Changing a minibinder at its interface with FKBP4

The target is the FKBP-type peptidyl-prolyl cis-trans isomerase domain of human FKBP4. The binding site consists of an exposed strand and the helices and loops beside it, and the binder is a 79-residue minibinder. All structures and binding effects described here are computed predictions, not measurements.

Target sequence: GAIVEVALEGYYKDKLFDQRELRFEIGEGENLDLPYGLERAIQRMEKGEHSIVYLKPSYAFGSVGKEKFQIPPNAELKYELHLKSFE

Starting binder sequence: GSNKPKYRRMDADSHELLVNELVAQGMSEDEAEDAVFDFYDRYMHAAVANGVDHDEAFEEADAEAERIAKELEERRKAQ

Folding the sequences together gives this model.
């Protein structure tokens, strides 16, 4: 898969829970605690794009949630993204 | 322009329903996905410009996408 570099801010109910700059291969985002829907959105973005991505629970952390980020089951998430490179 | 963020909605139900119906109407998957993305982005910019809360605006866009998909399906099946 493509190698991407992104700056991200993840929000749950307007509270920041994740703020990172990452360089990774598409398909490996789960190992970096990224929700499925975020990777799908990144694949549709253009280099340099700034987007606000809204994820329903099935595209976020689902019925399990994410204890690391204190995200409960069935949570909707918002991510602000800046796609810096896409190779 | 490049100064405005793009709004993207990742929804298993409404987004996929409309994409799938556009494909059933004869669009390629890529064209359908781009069209649905454009729908959401335009809806959100208009709603936000009118002061609608982002979460509420996305729920309204989800409902509209579902309505459009059902209307297209009914017209297609009536042919």
């Amino acid at each position: 898969g493509a190698i991407v570099e992104v700056a991200l801010e993840g929000y749950y109910k307007d509270k920041l829970f994740d703020q990172r700059e990452l360089r990774f291969e598409i398909g490996e985002g789960e190992n970096l605690d990224l929700p499925y829907g975020l990777e799908r959105a990144i694949q549709r973005m253009e280099k340099g794009e700034h987007s606000i991505v809204y994820l329903k629970p099935s595209y976020a952390f689902g019925s399990v949630g994410k204890e690391k980020f204190q995200i409960p089951p069935n949570a909707e998430l918002k991510y602000e993204l800046h796609l810096k490179s896409f190779e | 322009g490049s100064n405005k963020p793009k709004y993207r909605r990742m929804d298993a139900d409404s987004h996929e329903l409309l994409v799938n119906e556009l494909v059933a109407q004869g669009m390629s998957e890529d064209e359908a996905e781009d069209a649905v993305f454009d729908f959401y982005d335009r809806y959100m910019h208009a709603a936000v410009a009118n002061g609608v809360d982002h979460d509420e605006a996305f729920e309204e866009a989800d409902a509209e996408a579902e309505r459009i998909a059902k209307e297209l399906e009914e017209r297609r099946k009536a042919q």

In the starting model, binder residues Lys6, Arg8 and Met10 form backbone hydrogen bonds along the target from His50 to Lys56. On the binder's second helix, Asp30 and Asp34 make salt bridges to target Arg44, while the third helix rests against target Tyr54. Each mutant is made from the best design so far, called the parent, and compared with it. Changes always refer to binder positions.

The first mutant is G1N/R9L/D11G. In the parent, Gly1 has no lasting contact with the target, Arg9 on the strand lies against target Tyr54 and Lys56, and Asp11 in the following loop touches that same lysine. The mutant is predicted to bind better and becomes the parent. Its Leu9 keeps the tyrosine contact without placing a positive charge beside the lysine, Gly11 only grazes the target, and Asn1 stays free. Binder Glu16 loses a hydrogen bond to target Tyr59. Less repulsion and a more pliable loop may both help, but their effects cannot be separated here.

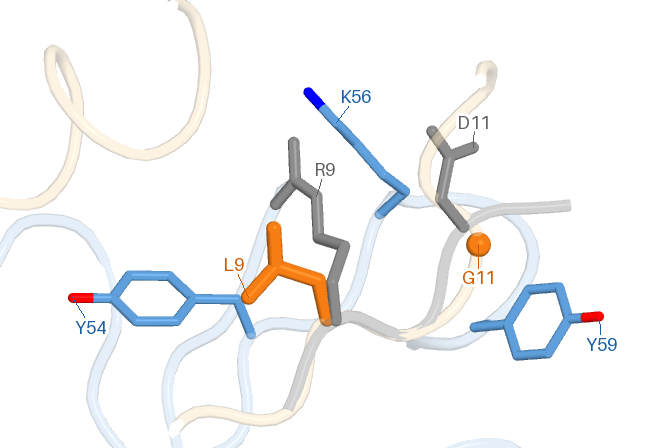
R9L and D11G beside target Tyr54, Lys56 and Tyr59, with old side chains in gray, new ones in orange and target residues in blue. Dashes in these pictures mark polar contacts in a single prediction; the text goes by what most predictions agree on, which may be fewer bonds.

F37D replaces a phenylalanine on the second helix that leans against target Arg44. Predicted affinity rises, and the change is kept. Binder Asp37 forms a salt bridge with the arginine, which suggests that a carboxylate suits this positive patch better than an aromatic ring does.

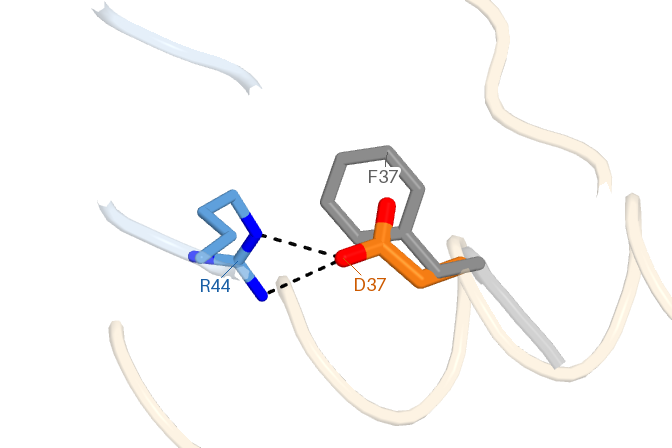
F37D and target Arg44.

On the third helix, F58I changes a phenylalanine that touches target Tyr54. This mutant is superior by the score and takes over as parent. Binder Ile58 still meets the tyrosine, and binder Asp62, a turn away, gains a salt bridge to target Lys56. The smaller side chain may let the helix settle more comfortably against the target.

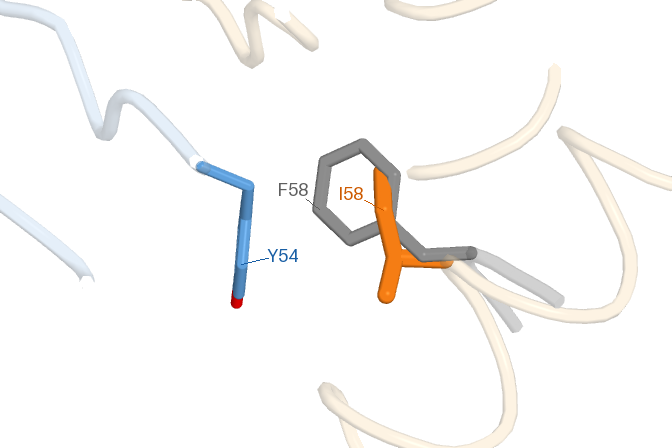
F58I next to target Tyr54.

G11A adds a methyl group to the loop glycine, which brushes target Lys56, Ser58 and Tyr59. Predicted affinity falls sharply, so glycine stays. Binder Ala11 makes little contact itself, but its neighbor Ala12 shifts from target Lys56 to Tyr59, and the salt bridge from binder Asp62 disappears. The loop probably needs a backbone shape or a close approach that glycine allows most easily.

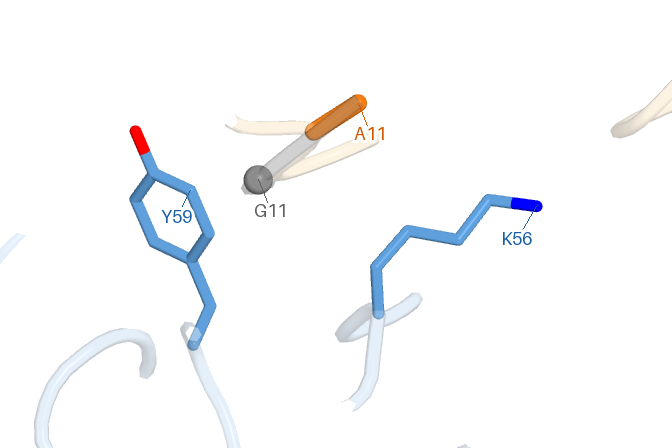
G11A with target Lys56 and Tyr59.

R8Q/A12W/E59R alters the strand, the loop and the third helix. Binder Arg8 forms a salt bridge with target Glu49, hydrogen bonds to the backbone of target Arg44 and touches target Met45 and Val53. Binder Ala12 rests on target Lys56, with which binder Glu59 forms a salt bridge. The mutant is predicted to bind worse and is dropped. Its Gln8 finds hydrogen bonds to target Ala41 and Ser51, and its Trp12 spreads over target Tyr54, Leu55 and Lys56. However, binder Arg59 makes no stable contact, and the lysine loses its bridges to binder positions 59 and 62. That loss is a plausible cause, though no single change can be blamed.

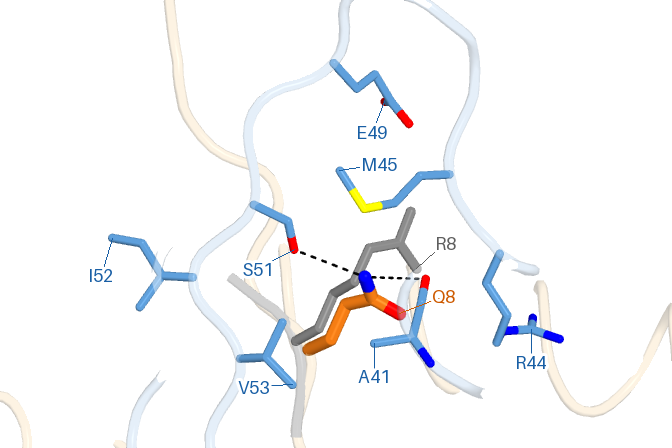
R8Q among target Ala41, Arg44, Met45, Glu49, Ser51, Ile52 and Val53.

G11D/D37F/H54I changes the loop glycine, the aspartate paired with target Arg44, and a third-helix histidine that skims target Tyr54. The combination is predicted to be very damaging, and the parent stands. Binder Asp11 now touches target Lys56, binder Phe37 lies against target Arg40 and Arg44, and binder Ile54 meets the tyrosine. These contacts apparently cannot compensate for giving up the glycine and the aspartate, each favored in an earlier single change.

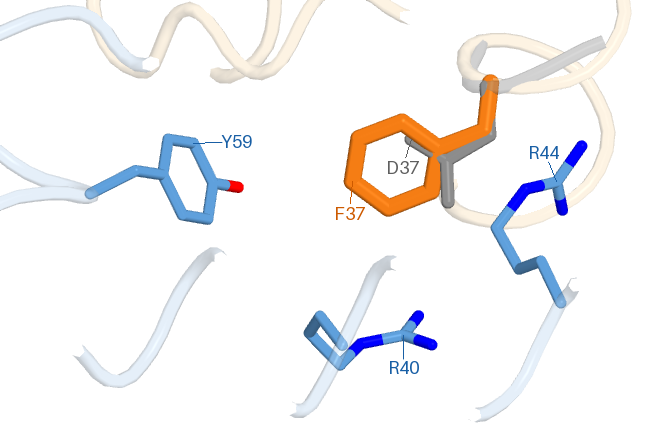
D37F, with the old binder laid onto the new pose, near target Arg40, Arg44 and Tyr59.

N1G/G11D restores two starting residues. In the parent, Asn1 lightly touches target Gly48 and His50, and Gly11 sits near target Lys56. The mutant is far inferior by the score and is discarded. It cannot be placed reliably on the target, so there are no new contacts to interpret. Loss of Gly11 is the likelier cause, given the result with alanine.

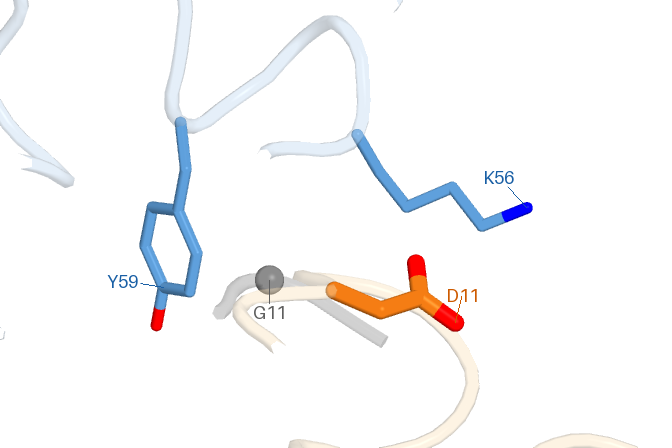
G11D beside target Lys56 and Tyr59.

Y7M/L9W changes two strand residues: Tyr7, which rests on target Ile52, and Leu9, which contacts target Tyr54 and Lys56. This mutant is predicted to bind much worse, and neither change is kept. The model gives no dependable bound arrangement. Removing the ring at position 7 or crowding position 9 could be responsible.

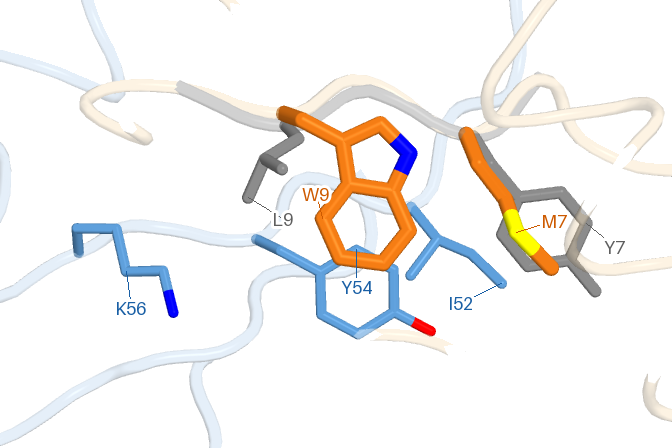
Y7M and L9W with target Ile52, Tyr54 and Lys56.

P5K/V23L replaces a proline just before the strand, in contact with target Ile52, and a first-helix valine with no regular target contact. Predicted affinity probably falls, so the parent is retained. Binder Lys5 keeps the isoleucine contact and adds a salt bridge to target Glu80, while binder Leu23 stays off the interface. The contacts do not explain the result, and they show that an extra salt bridge need not improve a design.

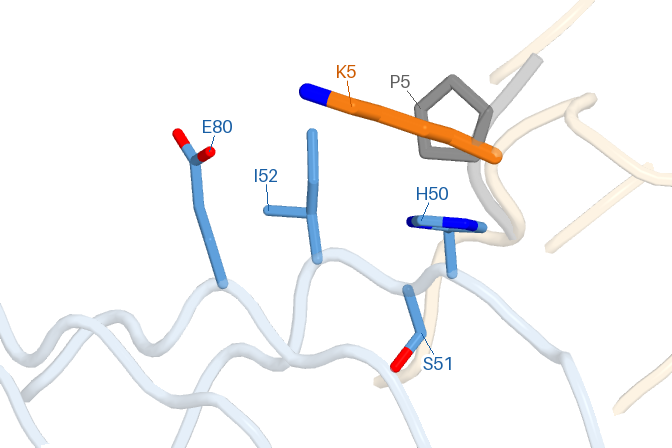
P5K near target His50, Ser51, Ile52 and Glu80.

N1F/M10I/D37Q changes the loosely placed first residue, the aspartate bridging to target Arg44, and a strand methionine lying among target Arg40, Ala41, Arg44, Leu55 and Tyr59. The mutant is predicted to bind slightly better, and all three changes go forward. Binder Ile10 keeps the backbone hydrogen bonds and fits against target Gly37, Ala41, Leu55 and Tyr59, while binder Phe1 and Gln37 make no persistent contact. Isoleucine favors strands and may suit this hydrophobic patch well enough to offset the lost salt bridge, although its effect is not isolated.

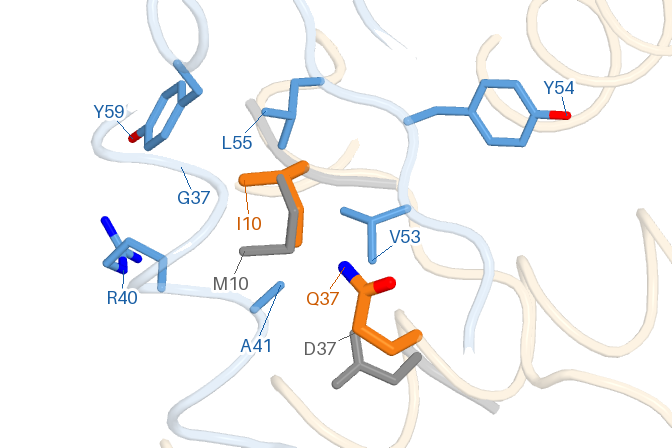
M10I and D37Q with target Gly37, Arg40, Ala41, Val53, Tyr54, Leu55 and Tyr59.

Y7F removes the hydroxyl from the strand tyrosine that lies on target Ile52. The change is predicted to be tolerated, with no clear gain, and the parent keeps tyrosine. Binder Phe7 touches target Ile52 and Tyr54, while binder Leu9 loses contact with the latter. The hydroxyl seems to matter little as long as the ring remains.

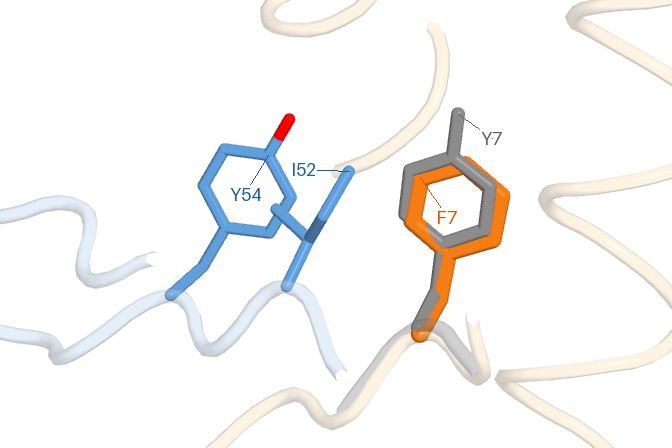
Y7F beside target Ile52 and Tyr54.

In P5I/K6R/I58F, the old proline touches target His50 and Ile52, the lysine lies along target Glu49, and the isoleucine meets target Tyr54. Predicted affinity falls steeply, and the mutant is set aside. Binder Ile5 and Arg6 reproduce the old contacts, but binder Phe58 lies against target Lys56 instead of the tyrosine, which also loses its contact with binder Leu9. Suspicion falls on I58F, since it reverses an earlier favorable change.

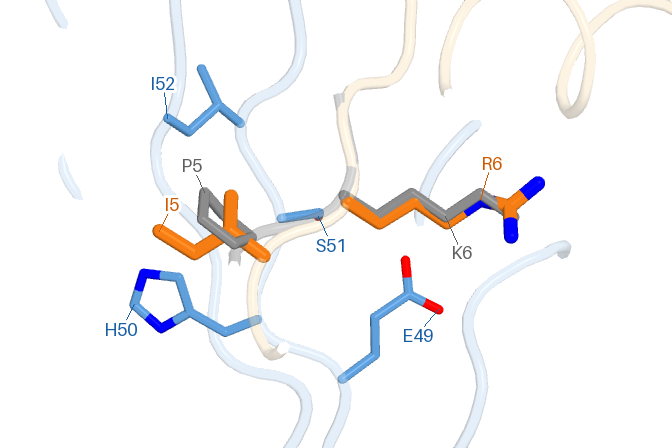
P5I and K6R along target Glu49, His50, Ser51 and Ile52.

R8L replaces the strand arginine that reaches target Glu49 and the backbone of target Arg44. Predicted affinity is about unchanged, and arginine stays in the parent. Binder Leu8 preserves the strand pairing and nestles against target Ala41, Arg44 and Val53, while binder Lys6 takes over the arginine's polar contacts. Hydrophobic contact and help from this neighbor may together make up for the missing charge.

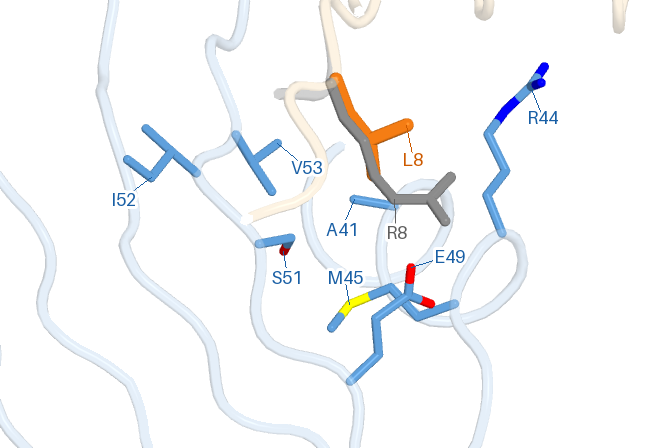
R8L among target Ala41, Arg44, Met45, Glu49, Ser51, Ile52 and Val53.

Y7K puts a flexible, charged side chain in place of the ring on target Ile52. The change is predicted to be severely damaging and is rejected. No trustworthy bound structure emerges, but the contrast with phenylalanine suggests that position 7 needs an aromatic ring, whether to cover the isoleucine or to support the binder's own fold. The earlier mutant containing Y7M fits this reading.

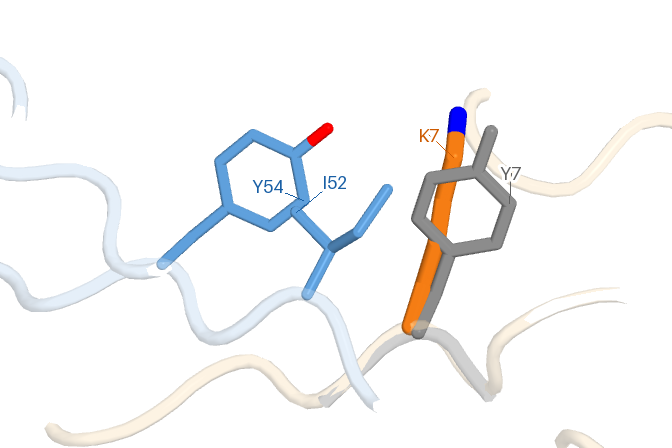
Y7K with target Ile52 and Tyr54.

P5I/K6R changes the proline on target His50 and Ile52 and the lysine beside target Glu49, this time leaving binder Ile58 in place. The pair is predicted to be advantageous and enters the parent. Both new residues keep their predecessors' partners, and binder Glu33 gains a salt bridge to target Arg44. Isoleucine may suit the start of the strand better than proline, but the local contacts offer no clear explanation, and either change could account for the gain. The comparison does identify I58F as the harmful addition in P5I/K6R/I58F.

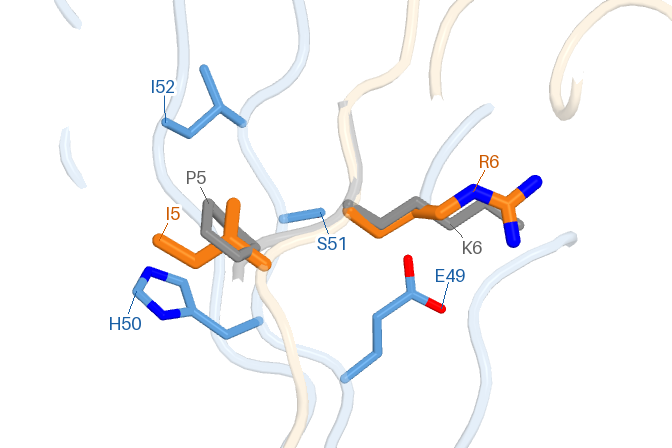
P5I and K6R beside target Glu49, His50, Ser51 and Ile52.

I10V/A12E shortens the isoleucine that contacts target Gly37, Ala41, Leu55 and Tyr59, and replaces the loop alanine resting on target Lys56. The mutant is predicted to bind far worse and is not kept. Binder Val10 no longer reaches target Gly37 or Ala41. Binder Glu12 gains hydrogen bonds to target Ser58, but the salt bridges from binder Glu33 and Glu59 are lost. An underfilled hydrophobic patch, disturbed charge pairing or both may explain the drop.

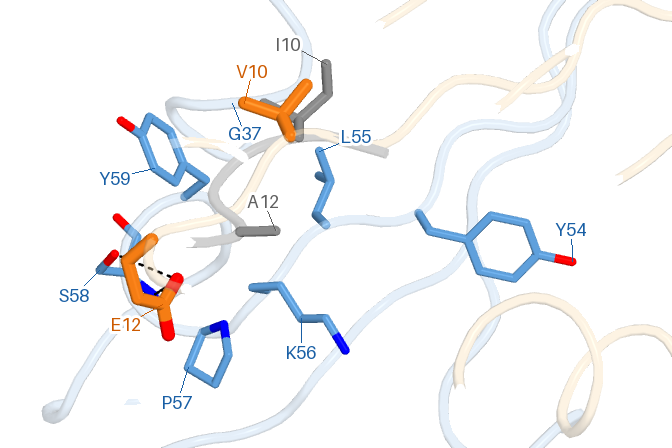
I10V and A12E with target Gly37, Tyr54, Leu55, Lys56, Pro57, Ser58 and Tyr59.

The best design overall is the parent established by P5I/K6R. It differs from the start by G1F/P5I/K6R/R9L/M10I/D11G/F37Q/F58I, has a confidently modelled interface, and is predicted to bind far better than the starting binder.

Final binder sequence: FSNKIRYRLIGADSHELLVNELVAQGMSEDEAEDAVQDFYDRYMHAAVANGVDHDEAIEEADAEAERIAKELEERRKAQ

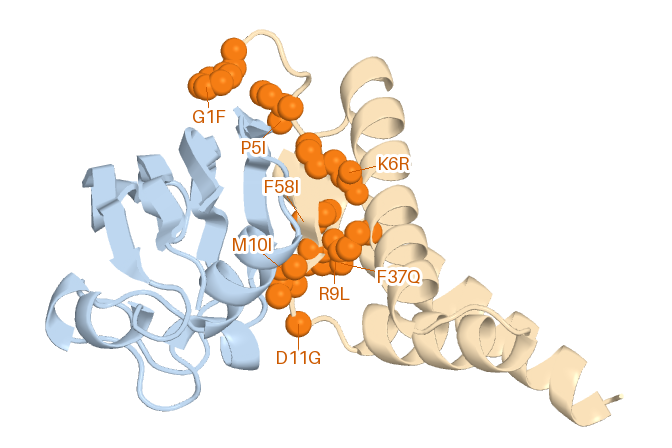
The whole final complex, with the target in pale blue, the binder in pale orange and side chains that differ from the start as orange spheres.

Against this target, the predictions favor a binder strand whose positions 6, 8 and 10 pair with the target backbone from His50 to Lys56. They favor an aromatic ring at binder position 7 over target Ile52, and the best design has leucine at 9 beside target Tyr54 and Lys56, with isoleucine at 10 long enough to reach target Gly37 and Ala41. Binder position 8 accepts arginine or leucine, isoleucine at 5 and arginine at 6 are favored as a pair, and position 11 is best left as glycine.

Around the strand, the preferred design places isoleucine at binder position 58 against target Tyr54, with acidic residues at binder positions 30, 33 and 34 facing target Arg44 and at 59 and 62 facing target Lys56. The predictions argue against lysine at binder position 7, alanine or aspartate at 11, and phenylalanine at 37 or 58. With less certainty, because these changes come only in combinations, they also discourage tryptophan at 9, valine at 10, large residues at 12 and a positive charge at 59.